# A nanobody against the helices and strands of an ABM domain

The surface covered by the binder had two adjoining parts: a helical face mixing polar and hydrophobic side chains, and a set of beta strands. It belonged to an ABM domain-containing protein from Actinomycetota, and the binder was a nanobody (VHH). All structures and binding outcomes described here were computed, and none was measured.

Target sequence: MSKVYLFVAIDVKPGKREAFLEKIKVHGAHIRTEAGCESLEIFNDSQNENQVCVWEVWTNRALWDSHMTNAASAAWQKIAVEYVNGEKITVMNSI

Starting nanobody: QVQLVESGGALVQPGGSLRLSCAASGFTFSDSIVRWYRQAPGKEREWVATIASSSGATAYEDSVKGRFTISRDDARNTVYLQMNSLKPEDTAVYYCAKIDLDTGSPDGWQSWGQGTQVTVSS

Structure prediction before any mutation:
Amino acid sequence: MSKVYLFVAIDVKPGKREAFLEKIKVHGAHIRTEAGCESLEIFNDSQNENQVCVWEVWTNRALWDSHMTNAASAAWQKIAVEYVNGEKITVMNSI
Amino acid sequence: QVQLVESGGALVQPGGSLRLSCAASGFTFSDSIVRWYRQAPGKEREWVATIASSSGATAYEDSVKGRFTISRDDARNTVYLQMNSLKPEDTAVYYCAKIDLDTGSPDGWQSWGQGTQVTVSS
């Protein structure tokens, strides 16, 4: 099975950074308990504090797909639009 | 160039049905996670539904669950949103967005289509 490696760049709305950080830390802690989540690390961009980045490793695509459509992700998507202008997910291969 | 084009929006009466389409050019949906969003006048954009690429698993916002169905037709490279039992509060511009998986999208961010207007009124 091929692991899924993700780099997520999140553009946080001006004035929303502190509230967003509190929420994504809680959300991230929950994700780390989900089946297939092997690693999840949250970062700020050092030169743009409204850009939050996430590094994720998942056991396989099926488990990542399950994460993206589960109840916790649905709850997150419902509130994330209040804090986030957009996100980019880059799916990467190991070399 | 990667583009998403929404279509199928119309004026309908309460209780009516519509099917929205999200057609892709410049990439295939086969490995994409796709979401529908909507934005009513004067309100923030809100999440409506998600379809996963490999499993076809779906998720819905609570207010549309049981009324809306997201689906994918890989042969037509199109994602659909079937909307039944439409209500006035469903009035919005509807957008599809691809989670940017394994693509060289020039804008590098979650791509928003132009949207398609759905109006539910008697």

Numbering runs sequentially along each chain and follows no antibody scheme. Target residues are labelled as such, and all others belong to the binder.

At the start, the CDR1 and CDR2 loops lay against the helices, CDR3 covered the strands, and framework Trp47 rested on target Ala74 and Gln77. Each variant was made from and compared with the best design so far, called the reference.

## CDR2 on the helices, CDR3 on the strands

The pair p.Thr50Leu and p.Ser53Arg ranked far worse than the starting design. Thr50 had grazed target Met68 and Thr69, while Ser53 had hydrogen-bonded to target Arg61. The variant could not be placed reliably, so repulsion between the arginines remained only a possible explanation.

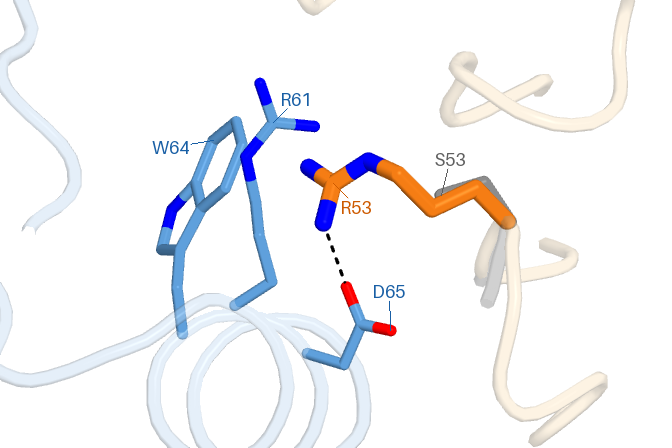
The mutation p.Ser53Arg beside target Arg61, Trp64 and Asp65, with the old side chain gray, the new one orange and target residues blue. Here and below, any dashes link polar atoms that lie close in one sampled model; the text counts only contacts that most of the models share.

With p.Ala52Leu and p.Gly108Trp, the design ranked far better and became the reference. Ala52 had touched target Asp65, whereas the longer leucine also reached target Met68 and Thr69. Gly108 had only brushed target Lys88, but tryptophan lay against it and against target Ala9 and Gln51. Elsewhere, Arg45 met target Val81, Ile33 left target Trp64, and hydrogen bonds along the helix rearranged. Burying more nonpolar surface probably helped, although neither mutation was tested alone.

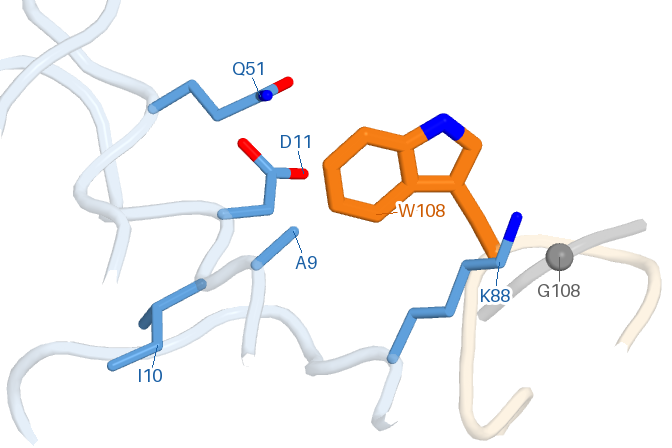
The mutation p.Gly108Trp among target Ala9, Ile10, Asp11, Gln51 and Lys88.

Changing the same positions by p.Leu52Asp and p.Trp108Leu gave a variant that ranked far worse. No dependable model of the complex emerged. Aspartate would have put a negative charge where leucine had met target Asp65 and Met68, plausibly a poor match for acidic and hydrophobic neighbours.

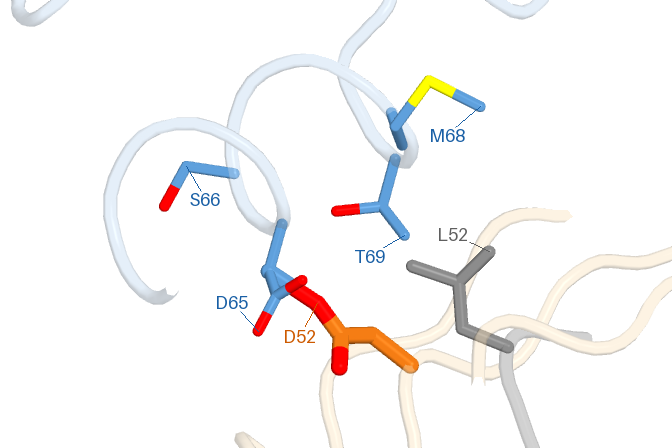
The site of p.Leu52Asp, with target Asp65, Ser66, Met68 and Thr69.

## CDR1 and CDR3 where helices meet strands

The variant carrying p.Asp31Glu and p.Leu101Ile ranked far worse. Asp31 had formed a salt bridge with target Arg61, but glutamate held no lasting contact. Leu101 had spanned target Trp64, Ile89 and Val91, and isoleucine kept only the valine. Since charge and hydrophobicity were conserved, side-chain length or branching appeared to matter.

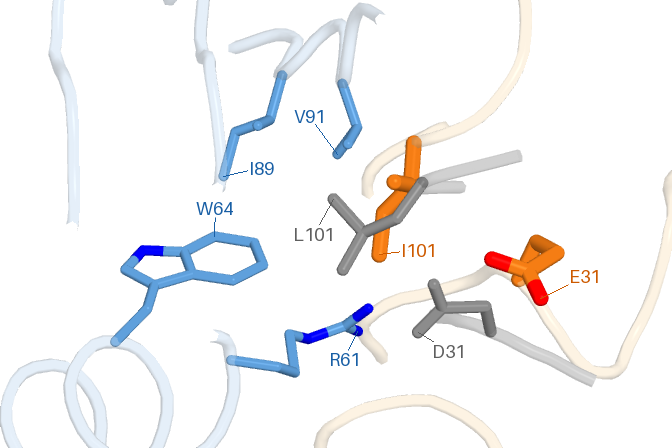
The mutations p.Leu101Ile and p.Asp31Glu near target Arg61, Trp64, Ile89 and Val91.

Together, p.Ile99Arg, p.Asp100Asn and p.Trp108Gly ranked far worse. Arg99 kept isoleucine's contacts with target Glu87 and Ile89 and added target Lys88, while position 100 stayed peripheral. Gly108 gave up the tryptophan's packing, though Trp109 took up target Ala9 and Lys88, and Gln110 bonded backbone to backbone with target Glu87. Leu101 lost target Val91. That loss, or a charge beside hydrophobic target Ile89, may have been costly.

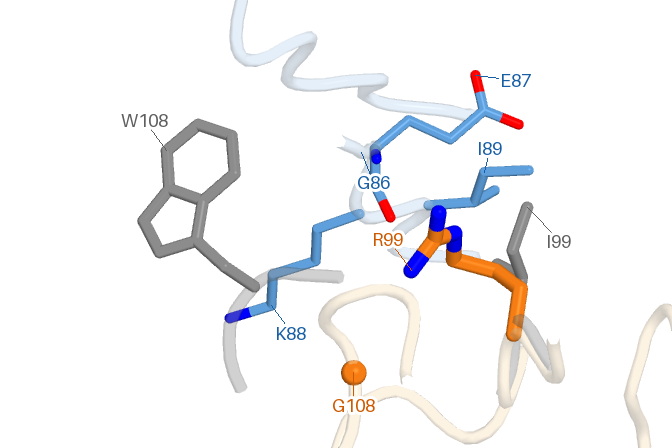
The mutations p.Trp108Gly and p.Ile99Arg along target Gly86 to Ile89, with the old binder laid onto the new pose.

A far worse ranking followed p.Arg35His, p.Ala57Arg and p.Asp100Tyr. Arg35 had hydrogen-bonded to target Gln77 and formed a salt bridge with target Glu87. Histidine, shorter and mostly neutral, scarcely reached the glutamine. Arg57 gained contact with target Asp65 and Thr69, Tyr37 bonded to target Gln77, and Tyr100 stayed marginal. The loss at position 35 seemed the likeliest cause.

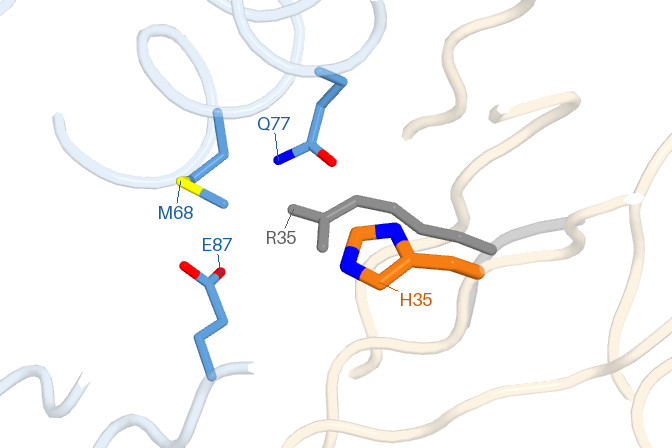
The mutation p.Arg35His with target Met68, Gln77 and Glu87.

Introducing p.Leu101Phe and p.Asp107Asn made the design rank far worse. Phenylalanine met target Trp64, Ile89 and Val91 as leucine had, position 107 still skimmed target Lys88, and Ser54 gained a hydrogen bond to target Asp65. These contacts did not explain the drop.

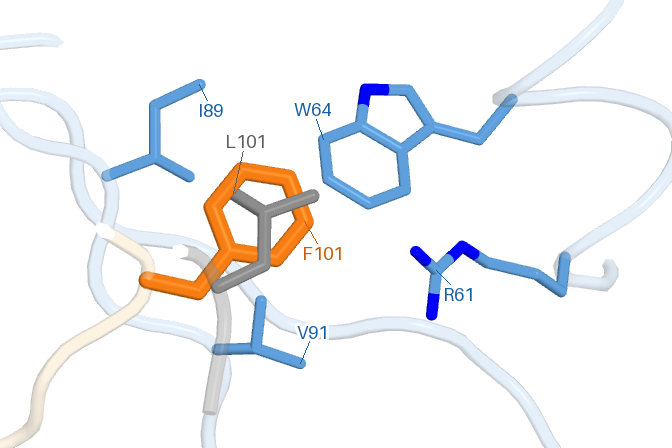
The mutation p.Leu101Phe beside target Arg61, Trp64, Ile89 and Val91.

## CDR2 and its neighbours along the helical face

The combination of p.Ile33Leu, p.Ala57Arg and p.Pro106Asp ranked worse. Position 33 kept target Met68, and Arg57 stretched across target Asp65, Ser66 and Thr69, where alanine had hardly made contact. However, Ser55 lost its hydrogen bond to target Asp65, and Asp106 lost proline's faint contact with target Lys88. Removing proline may also have loosened CDR3.

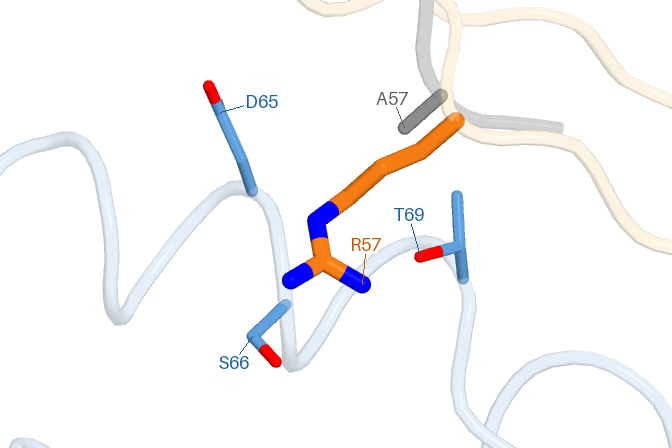
The mutation p.Ala57Arg with target Asp65, Ser66 and Thr69.

Pairing p.Ser54Arg with p.Ala57Arg ranked better, and both were carried into the reference. Arg57 again covered target Asp65, Ser66 and Thr69, now hydrogen-bonding to the threonine. Arg54 replaced a hydrogen bond to target Arg61 with a nearby like charge, normally unfavorable. Gains on the strands may have compensated: Trp109 settled against target Ala9 and Lys88, and Gln110 made a backbone hydrogen bond with target Glu87.

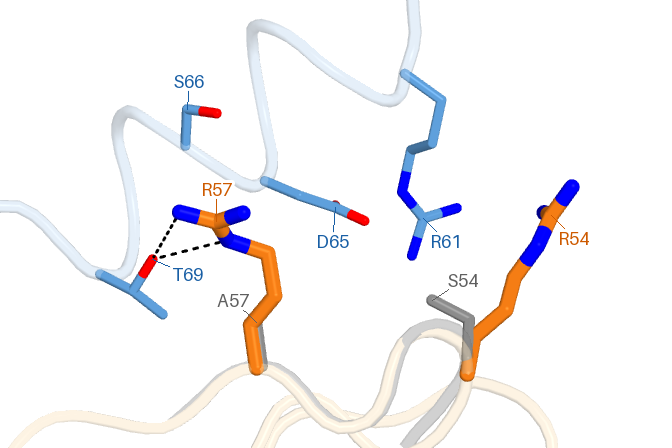
The mutations p.Ala57Arg and p.Ser54Arg along target Arg61, Asp65, Ser66 and Thr69.

Against this reference, p.Arg35Pro, p.Leu52Tyr and p.Ser55Asn ranked far worse. The original residues had engaged target Gln77, Glu87 and the helix around target Asp65, and the variant had no trustworthy placement. Proline could have distorted the binder's strand, or tyrosine could have crowded the helix.

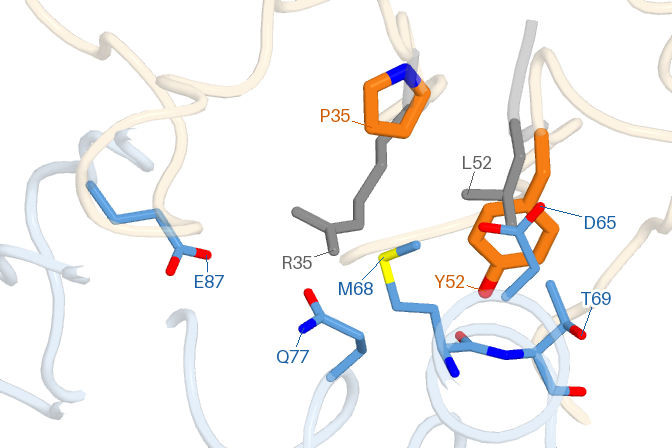
The mutations p.Leu52Tyr and p.Arg35Pro near target Asp65, Met68, Thr69, Gln77 and Glu87, with the variant laid onto the earlier design's pose.

The set p.Arg35Ser, p.Ser55Tyr and p.Gln110Leu also ranked far worse. Its position on the target was too uncertain for new contacts to be read. Serine was presumably too short to replace Arg35, while the other mutations put at risk Ser55's bond to target Asp65 and Gln110's fit at target Gly86 and Glu87.

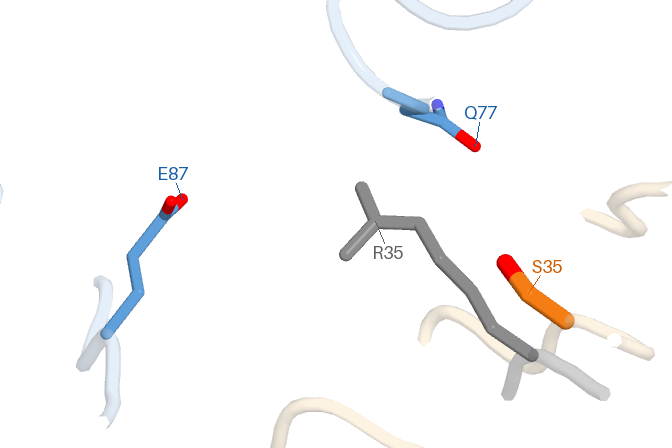
The site of p.Arg35Ser, with target Gln77 and Glu87.

## The hydrophobic patch and the strand surface

When p.Leu52Val was combined with p.Leu101Ile, the design ranked far worse. Valine only skimmed target Asp65, Met68 and Thr69, and Ile101 kept target Trp64 but lost target Ile89 and Val91. Trp109 left target Lys88, and the Gln110 backbone bond disappeared. Both replacements branch close to the backbone, which probably denied them leucine's reach.

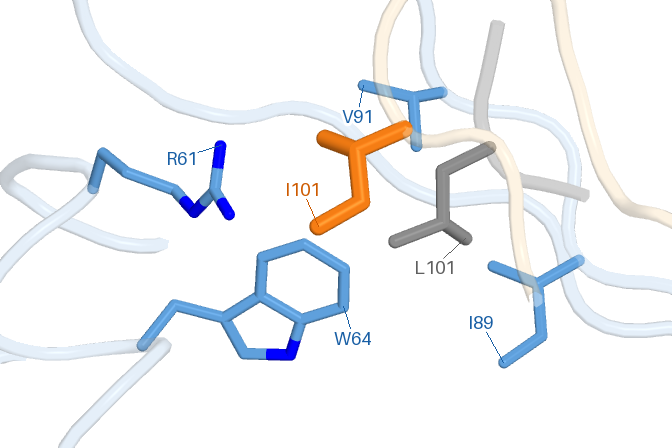
The mutation p.Leu101Ile among target Arg61, Trp64, Ile89 and Val91.

A variant with p.Ile99Tyr and p.Thr103Met ranked worse. Tyr99 retained target Glu87 but lost target Ile89, and Met103 gave up a glancing contact with target Val91. Glu61 left target Lys78, and the Gln110 backbone bond was again absent. A compact aliphatic side chain seemed better suited to position 99.

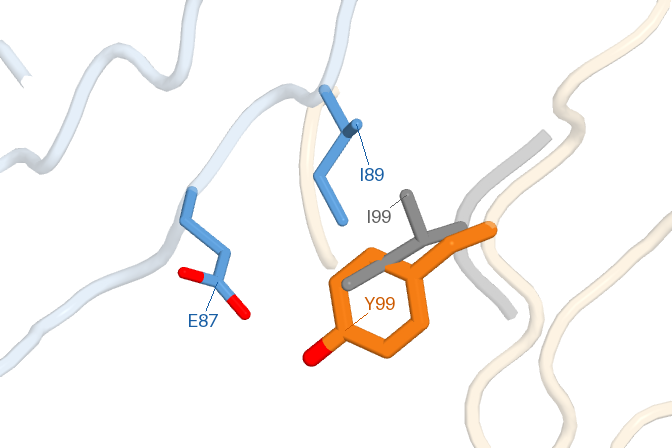
The mutation p.Ile99Tyr beside target Glu87 and Ile89.

After p.Arg54Tyr, p.Ser55Tyr and p.Trp109Gln, the ranking was far worse. The complex could not be modelled with confidence. Trp109 had covered target Ala9, Asp11 and Gly86 to Lys88, an area that glutamine was unlikely to fill, although the tyrosines near target Arg61 and Asp65 may have contributed.

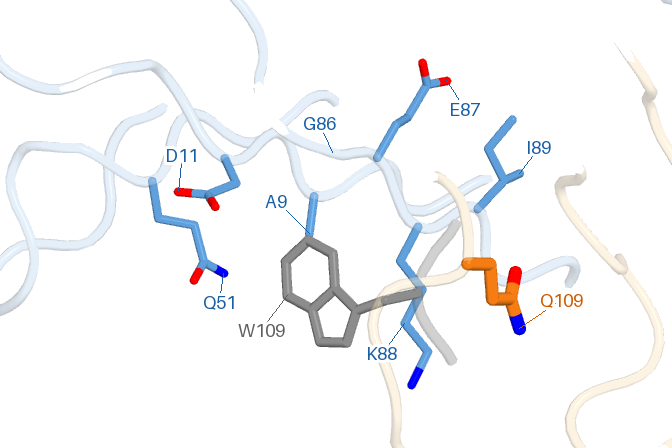
The mutation p.Trp109Gln with target Ala9, Asp11, Gln51 and Gly86 to Ile89.

## Polar contacts across helices and strands

The mutations p.Arg35Trp and p.Arg54Tyr together ranked far worse. Tyr54 lay against target Arg61 without a like charge, but Trp35 made only slight contact with target Gln77 and could not form the salt bridge to target Glu87. Trp109 lost target Lys88, and Gln110 lost its strand contacts. Aromatic bulk appeared to be no substitute for a flexible, polar arginine at position 35.

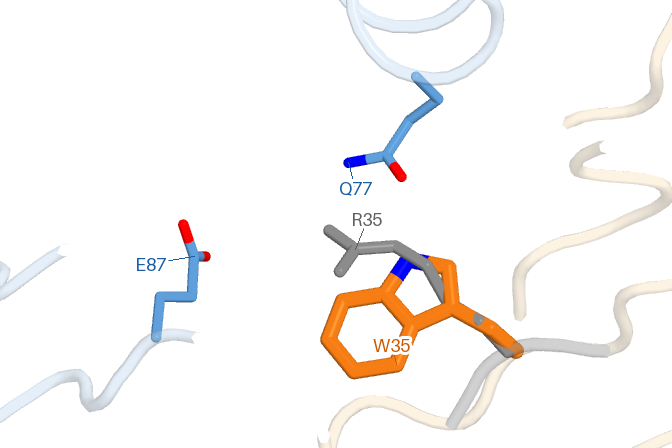
The mutation p.Arg35Trp near target Gln77 and Glu87.

With p.Val34Thr, p.Arg57Asn and p.Trp108Gly, the design ranked better and became the reference. Position 34 had no persistent target contact before or after, Asn57 kept only target Thr69, and Arg35 lost its salt bridge. Gly108 surrendered the packing against target Lys88, but Asp107 gained a backbone hydrogen bond to that residue, and Trp112 bonded to the backbone of target Asn85. Glycine may have let CDR3 settle along the strand, though any benefit depended on context, since the same reversal had appeared in a far worse variant.

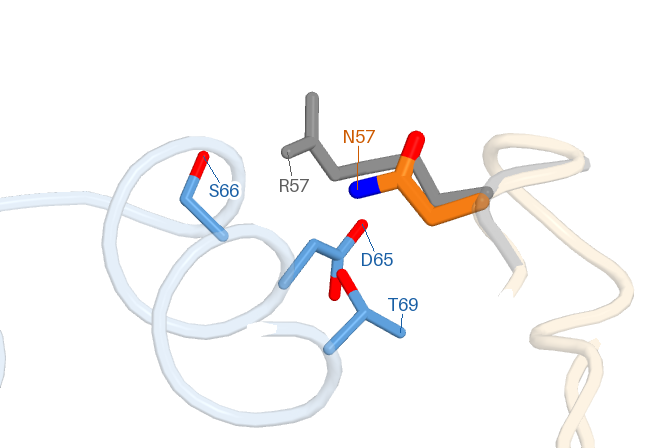
The mutation p.Arg57Asn with target Asp65, Ser66 and Thr69.

## The whole interface

That variant was the best overall. It ranked far better than the start and had a confidently predicted interface. Its net mutations were p.Val34Thr, p.Ala52Leu, p.Ser54Arg and p.Ala57Asn.

Final nanobody: QVQLVESGGALVQPGGSLRLSCAASGFTFSDSITRWYRQAPGKEREWVATILSRSGNTAYEDSVKGRFTISRDDARNTVYLQMNSLKPEDTAVYYCAKIDLDTGSPDGWQSWGQGTQVTVSS

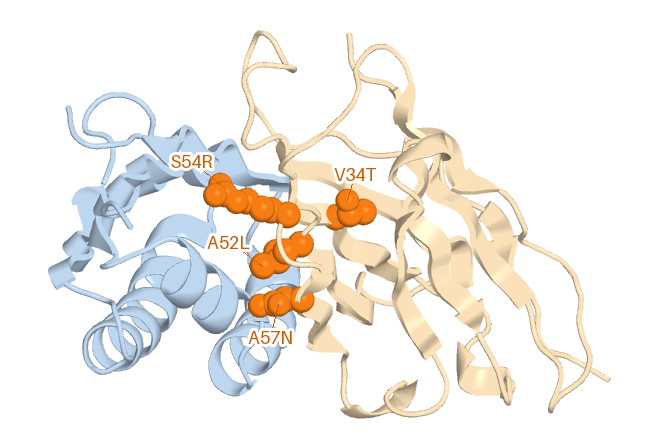
The final complex, with the target pale blue, the binder pale orange and side chains that differ from the start as orange spheres.

Because mutations always came in groups, the preference at each position remained an inference. On the helices, the predictions favored leucine at 52 against target Asp65, Met68 and Thr69, a small serine at 55, and arginine at 35 reaching target Gln77, with or without its salt bridge. Toward the strands, they favored Ile99 on target Ile89, Leu101 across target Trp64, Ile89 and Val91, the broad ring of Trp109, and backbone hydrogen bonds around target Glu87. Positions 54, 57 and 108 accepted quite different side chains, depending on the accompanying mutations.

The predictions argued against replacing Arg35 or Trp109, putting charged or aromatic side chains at 52 or 99, and exchanging Leu52 or Leu101 even for similar hydrophobic residues.